# Tuning a minibinder against a restriction endonuclease

The target is a restriction endonuclease from Clostridium estertheticum.

Target sequence: MTGIEFEIFIEKLFQCLGYTTVITKASGDQGVDLIIVKNNYKIGVQAKCYSNKVSNSAIQEVVAGRKYYKCDKVMVVTNNFFTKSAVELAKVNDVTLWNRETLNKKIKEIF

Starting binder: QKKKKSLFFMLFFMKILAKLKKLIKKIEKEEDLDSKEKIAILRKLKKKRRRIRKKLIRMIENA

Predicted starting complex, target first:
Amino acid sequence: MTGIEFEIFIEKLFQCLGYTTVITKASGDQGVDLIIVKNNYKIGVQAKCYSNKVSNSAIQEVVAGRKYYKCDKVMVVTNNFFTKSAVELAKVNDVTLWNRETLNKKIKEIF
Amino acid sequence: QKKKKSLFFMLFFMKILAKLKKLIKKIEKEEDLDSKEKIAILRKLKKKRRRIRKKLIRMIENA
């Protein structure tokens, strides 16, 4: 499954959760792959489909994207897990993390 | 390519799961007092839901 396919899946998942979604530019220029909106609350989402753990560089990217896209909050979603340093950096920067286990729980909740 | 097929099957499974959720809710709300048939139907539908959920989850994990 390609990164673009994963982004489309995550977009659809958030639509099922009641969010309005907007995909950003294809290359993810500014660290946010899609923007989700509910109750006027804007969340920047980065979607990472990796065979390895997601490092803190993804957190740095999405934090920069928060300001660029003027999001209230940002998050990183992966089909894998995060490194310890990524978790620590996300906590300091108020970045929500969804790992494989979180995605599985959401699928069971929605369906 | 095989990757294009993966997204197609994922969206397909999501569509089936959405239909199953609606059907299960409809049967749960049925006021008919024949509880034996209701329970048997719900068990079969929930089993199918679990199988398709596992397929979807496996596809995400093996991406």
């Amino acid at each position: 499954m390609t990164g673009i396919e994963f982004e489309i899946f995550i977009e659809k998942l958030f639509q099922c959760l009641g969010y309005t979604t907007v995909i950003t530019k294809a290359s993810g220029d500014q660290g946010v792959d899609l923007i989700i909106v509910k109750n006027n609350y804007k969340i920047g989402v980065q979607a990472k489909c990796y065979s390895n753990k997601v490092s803190n560089s993804a957190i740095q990217e999405v934090v920069a994207g928060r300001k660029y896209y003027k999001c209230d909050k940002v998050m990183v979603v992966t089909n894998n897990f995060f490194t310890k340093s990524a978790v620590e950096l996300a906590k300091v920067n108020d970045v929500t993390l969804w790992n494989r286990e979180t995605l599985n729980k959401k699928i069971k909740e929605i369906f | 390519q095989k990757k294009k097929k993966s997204l197609f099957f994922m969206l397909f499974f999501m569509k089936i799961l959405a239909k199953l959720k609606k059907l299960i809710k409809k049967i749960e709300k049925e006021e008919d007092l024949d509880s034996k048939e209701k329970i048997a139907i719900l068990r079969k539908l929930k089993k199918k839901r679990r199988r398709i959920r596992k397929k979807l989850i496996r596809m995400i994990e093996n991406a």

All structures and binding effects here are computed rather than measured, so they may be mistaken.

## 1. I57V

Ile57, on the binder's second helix, rests against the target's Asn104 and Ile107. Is I57V predicted to bind more tightly or more loosely than the starting design, our initial reference?

Neither: it comes out about level. The shorter valine keeps Asn104 but no longer reaches Ile107, which suggests that contact is dispensable. The reference stays.

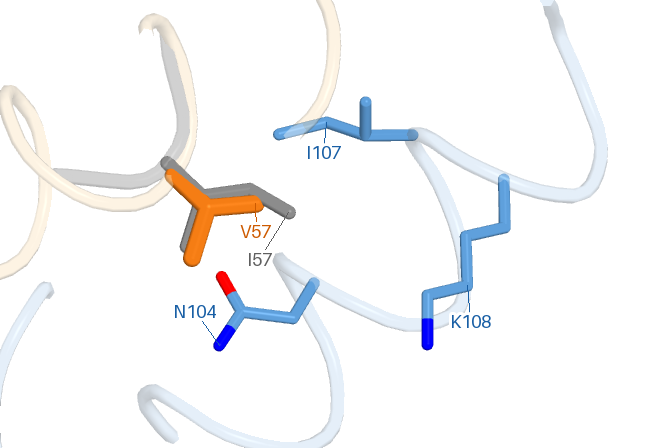
I57V beside target Asn104, Ile107 and Lys108, with the old side chain gray, the new one orange and target residues blue. These views use one predicted model apiece and draw its polar contacts as dashes; some don't hold up in repeat predictions, and the text doesn't count them.

## 2. M14W

Met14, on the binder's first helix, lies against the target's Phe9, Lys12 and Phe111. Is M14W bad news for predicted binding?

No, nor is it good news, and the reference stands. Tryptophan keeps those partners and extends to target Cys16. There seems to be room for a large ring, but little reward for it.

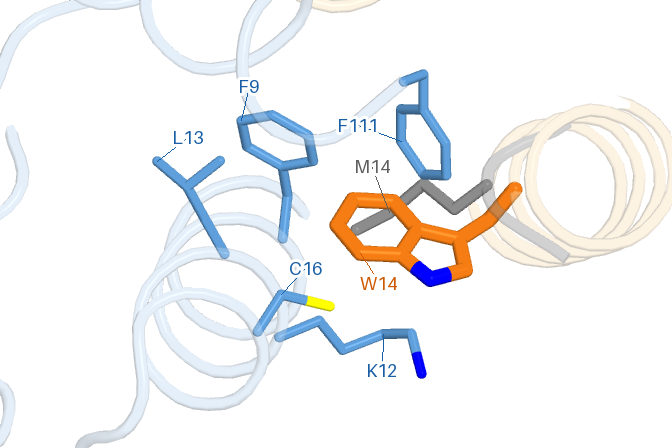
M14W with target Phe9, Lys12, Leu13, Cys16 and Phe111.

## 3. A63E

Ala63, the binder's last residue, only grazes the target's Met1, Cys49 and Asn79. What is the computed verdict on A63E: tighter, looser or the same?

About the same. Glutamate finds no lasting partner, while the binder's Ser6 and Asn62 gain hydrogen bonds and its Glu61 loses a backbone one to target Arg100. A charge can probably face water here at little cost. The mutation is not kept.

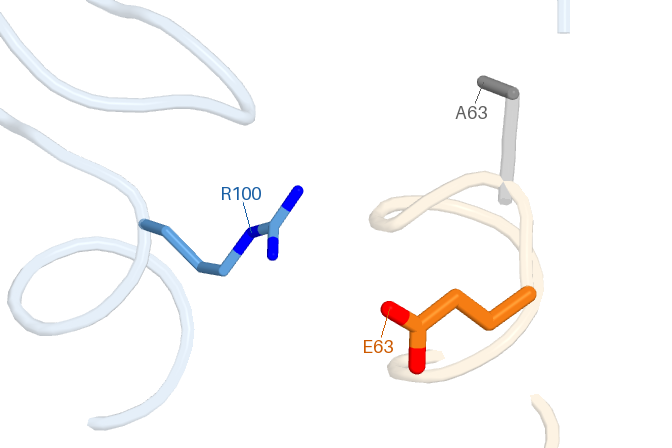
A63E near target Arg100, with the old binder overlaid on the new pose.

## 4. L7Q

The binder's Leu7, early in the first helix, touches the target's Glu5 and Ile8. How would L7Q change the modelled interaction?

Hardly at all, so the reference holds. Gln7 leaves Ile8 but stays against Glu5, hydrogen-bonding to it through the binder's backbone. The binder's Met10 picks up Ile8, which may cover the loss.

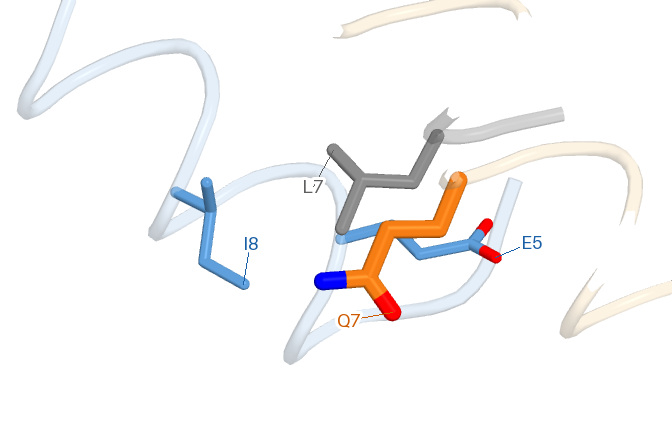
L7Q with target Glu5 and Ile8.

## 5. L17S

Leu17, further along the binder's first helix, leans on the target's Phe111. Should we expect L17S to be a tighter or a looser binder than the reference?

Neither, and it is set aside. Serine still touches Phe111 and hydrogen-bonds to its backbone. Nearby, the binder's Arg49 gains a hydrogen bond to the target while Lys21 and Arg53 lose theirs, so the changes may simply cancel.

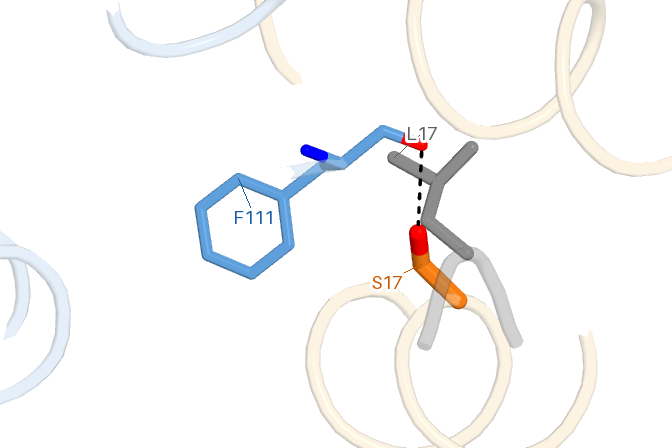
L17S with target Phe111.

## 6. I57L

I57L swaps the binder's isoleucine, which contacts target Asn104 and Ile107, for its isomer. Does that spell trouble for predicted binding?

No, it makes little difference either way. Leucine reaches the same partners. Together with the valine result, this suggests the position is indifferent to the exact shape of an aliphatic side chain. The starting design remains the reference.

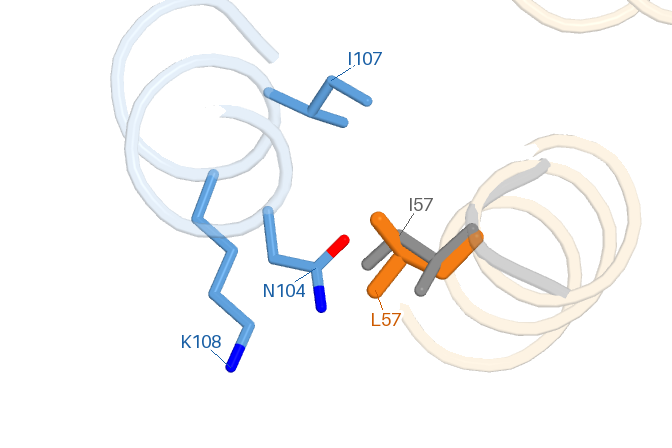
I57L with target Asn104, Ile107 and Lys108.

## 7. M14I, R49I and L56W

The binder's Met14 contacts target Phe9, Lys12 and Phe111. On its second helix, Arg49 brushes Phe111 and Leu56 meets Ile107. Taken together, do M14I, R49I and L56W give tighter, looser or unchanged binding in the model?

Far looser, and the design is dropped. The binder cannot be placed reliably, so there are no new contacts to read. A bulky tryptophan might crowd the interface, but no single mutation can be blamed.

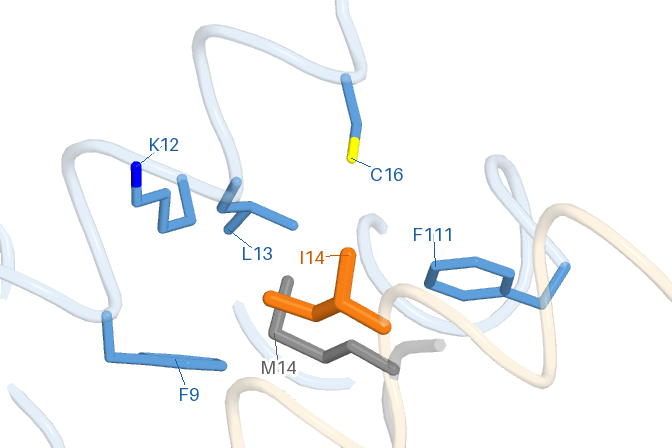
M14I with target Phe9, Lys12, Leu13, Cys16 and Phe111.

## 8. M14L

M14L puts leucine in place of the binder's methionine among target Phe9, Lys12 and Phe111. What would that do to the predicted interaction?

It would strengthen it, making this design the new reference. Leucine keeps the same partners, the binder's Leu7 and Leu11 now reach Phe9, and its Arg49 hydrogen-bonds to the Phe111 backbone, though Ile57 loses target Ile107. A compact, less flexible hydrophobic side chain may help the helix settle around Phe9.

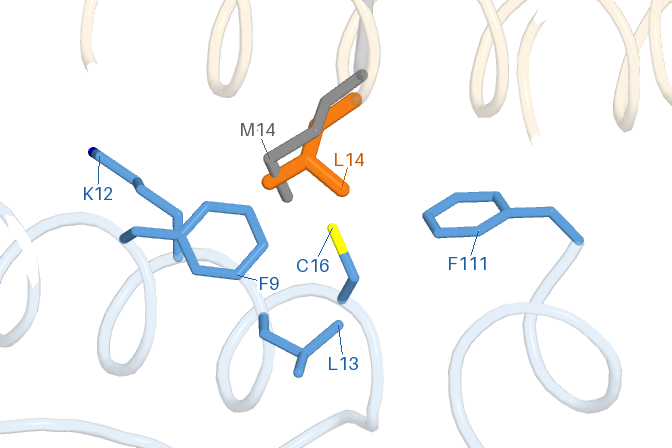
M14L with target Phe9, Lys12, Leu13, Cys16 and Phe111.

## 9. K36G, I57E and E61K

On the binder's second helix, Lys36 has no lasting target contact, Ile57 touches target Asn104, and Glu61 lies against target Arg100, hydrogen-bonding to both it and Asn104. Against the reference, is a design with K36G, I57E and E61K computed to be tighter or looser?

Tighter, and all three mutations carry forward. Gly36 stays clear of the target, Glu57 keeps Asn104, and Lys61 stays beside Arg100 without the old hydrogen bonds. These contacts don't explain the gain. Glutamate might suit the positive charge of nearby target Lys108, but the credit belongs to the set.

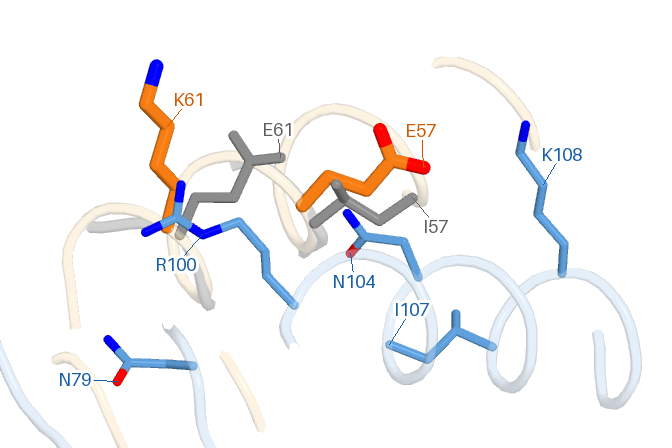
E61K and I57E with target Asn79, Arg100, Asn104, Ile107 and Lys108.

## 10. L7Q

In the current reference, the binder's Leu7 contacts target Met1, Glu5, Ile8 and Phe9. Is L7Q bad news for predicted binding in this setting?

Yes, and it is not kept. Glutamine hydrogen-bonds to the Met1 backbone and still touches Glu5, but gives up Ile8 and Phe9. The binder's Leu11 also loses Phe9. The same mutation was neutral in design 4, probably because leucine then had less hydrophobic contact to lose.

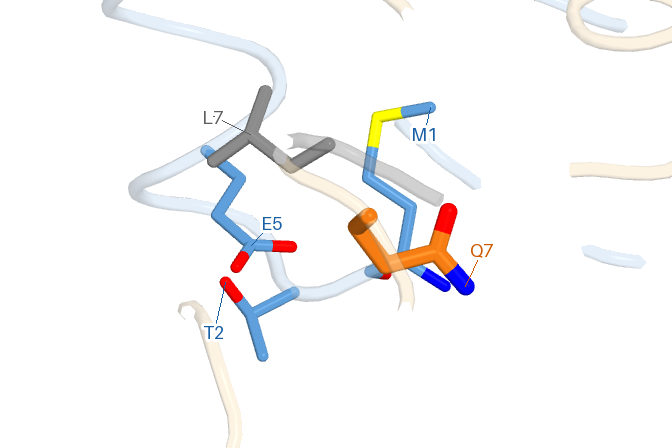
L7Q with target Met1, Thr2 and Glu5, the old binder overlaid on the new pose.

## 11. L14Q

The binder's Leu14 nestles among target Phe9, Lys12 and Phe111. What is the model's call on L14Q: tighter, looser or the same?

Much looser, so leucine stays. Glutamine touches both phenylalanines and hydrogen-bonds to the Phe9 backbone, but loses Lys12, while the binder's Leu7 slips off Ile8 and Phe9. The new bond probably cannot repay the cost of burying a polar amide in such an oily spot.

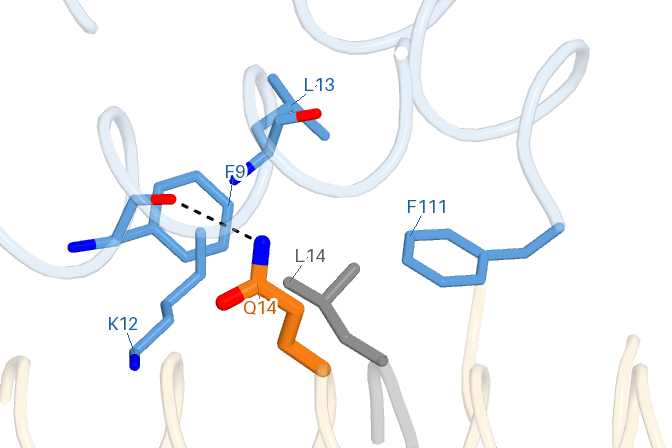
L14Q with target Phe9, Lys12, Leu13 and Phe111.

## 12. L7F, E57M and A63I

The binder's Leu7 meets target Met1, Glu5, Ile8 and Phe9, its Glu57 touches Asn104, and its Ala63 sits against Met1 with a backbone-to-backbone hydrogen bond. How would L7F, E57M and A63I together alter the computed interaction?

They would weaken it, and none is kept. Met57 adds target Ile107 and Lys108, and Ile63 adds Phe6, Cys49 and Asn79. But Phe7 misses Phe9, Ile63 lacks the bond to Met1, and the binder's Ile60 loses its backbone bond to Asn79. Extra hydrophobic contact apparently need not mean a better fit, though the individual effects can't be separated.

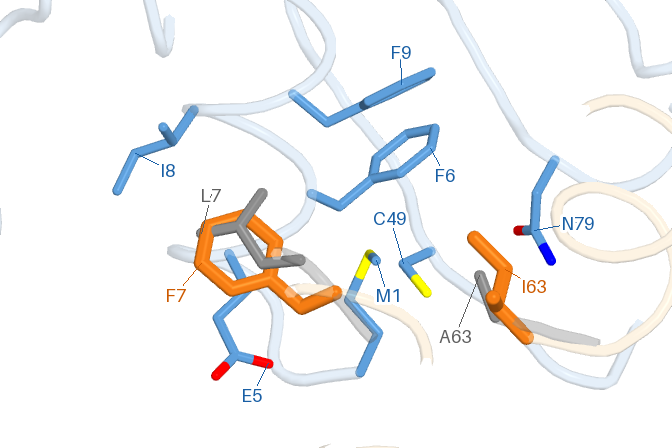
L7F and A63I with target Met1, Glu5, Phe6, Ile8, Phe9, Cys49 and Asn79.

## 13. L7M

L7M replaces the binder's leucine, which touches target Met1, Glu5, Ile8 and Phe9, with an unbranched side chain. Is the predicted grip tighter or looser than the reference's?

Looser, and the reference is unchanged. Methionine retains only Glu5. Being hydrophobic seems insufficient here: leucine's branched shape may be what lets it reach Ile8 and Phe9 together.

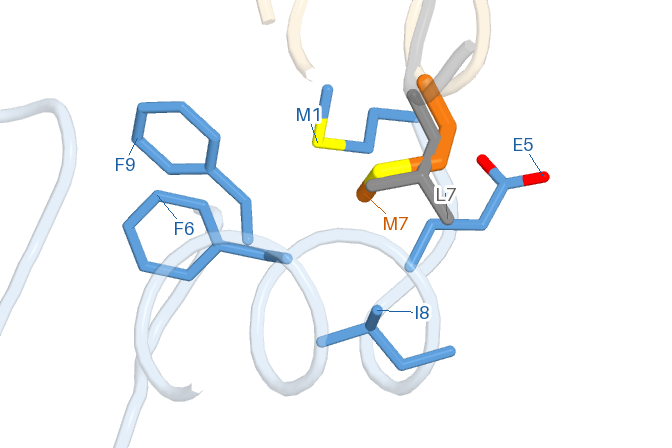
L7M with target Met1, Glu5, Phe6, Ile8 and Phe9.

## 14. S6Y

Ser6, on the binder's first helix, makes only glancing contact with target Met1. Would S6Y hurt predicted binding?

It neither hurts nor helps appreciably, so serine stays. Tyrosine does settle against Met1, but covering the target's terminal residue probably adds little at the rim of the interface.

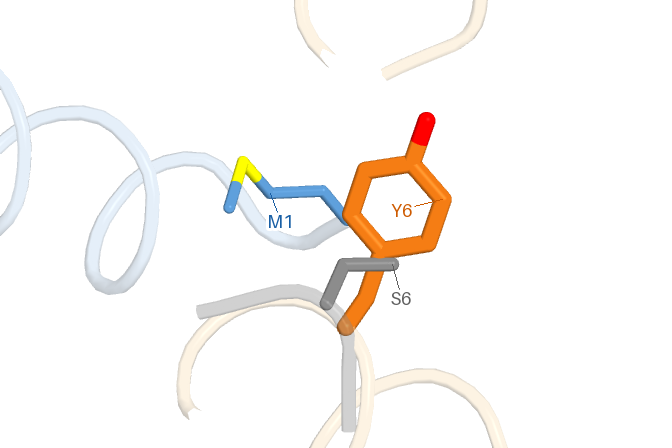
S6Y with target Met1.

## 15. L14I

L14I moves the branch of the binder side chain that sits among target Phe9, Lys12 and Phe111. Is the forecast tighter, looser or the same?

About the same, and leucine is retained. Isoleucine keeps those partners, although the binder's Leu11 loses Phe9. Either compact hydrophobic shape seems to fit. That hints that isoleucine alone did not sink design 7, though the surrounding sequence was different.

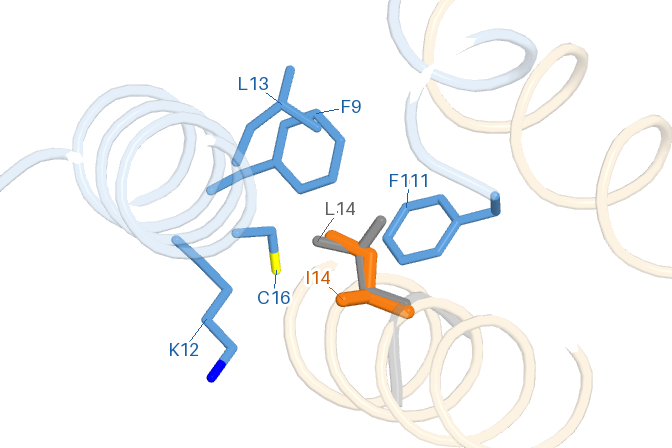
L14I with target Phe9, Lys12, Leu13, Cys16 and Phe111.

## 16. R53F

Arg53, on the binder's second helix, lies along target Lys108 and hydrogen-bonds to the Phe111 backbone. How would R53F shift the predicted interaction?

It would strengthen it, and this design becomes the reference. The ring gives up the hydrogen bond but presses against Ile107, Lys108 and Phe111. The binder's Ala18 also reaches Phe111, and its Ile60 meets target Leu103. Phenylalanine likely suits this largely nonpolar patch, and it removes a positive charge from beside Lys108.

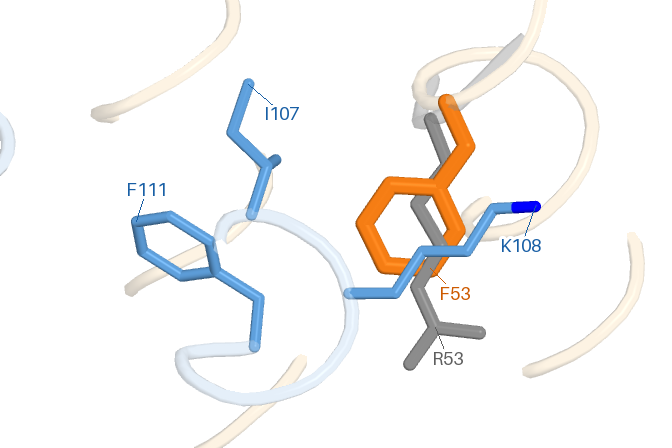
R53F with target Ile107, Lys108 and Phe111.

## What this target wants

The best design overall is design 16, which carries M14L, K36G, R53F, I57E and E61K. It is predicted to bind far better than the starting design, with a confidently modelled interface.

Final binder: QKKKKSLFFMLFFLKILAKLKKLIKKIEKEEDLDSGEKIAILRKLKKKRRRIFKKLERMIKNA

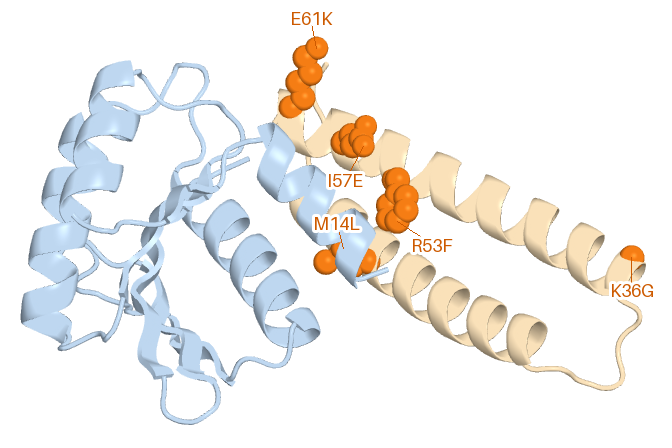
The final complex, with the target pale blue, the binder pale orange and side chains that differ from the start as orange spheres.

The predictions favor a hydrophobic core built around the target's Phe9 and Phe111. The binder's Leu7, Met10, Leu11, Leu14, Leu56 and Ile60 surround Phe9, while its Leu14, Leu17, Ala18 and Phe53 cover Phe111. Within that core, they favor leucine at binder position 7, leucine or isoleucine at 14, and phenylalanine over arginine at 53.

Polar contacts line the edges. The binder's Lys21 and Arg49 hydrogen-bond to the backbone of target Ile110 and Phe111, and its Glu57 forms a salt bridge with target Lys108, though these were never tested on their own. Binder positions 6, 17, 57 and 63 each tolerated substitution where tried singly.

The predictions argue against glutamine at binder position 14, against glutamine or methionine at 7 once leucine there is well seated, and against combining M14I, R49I and L56W. On this target, they favor a snug fit against the phenylalanines over added bulk or a hydrogen bond bought at the expense of that fit.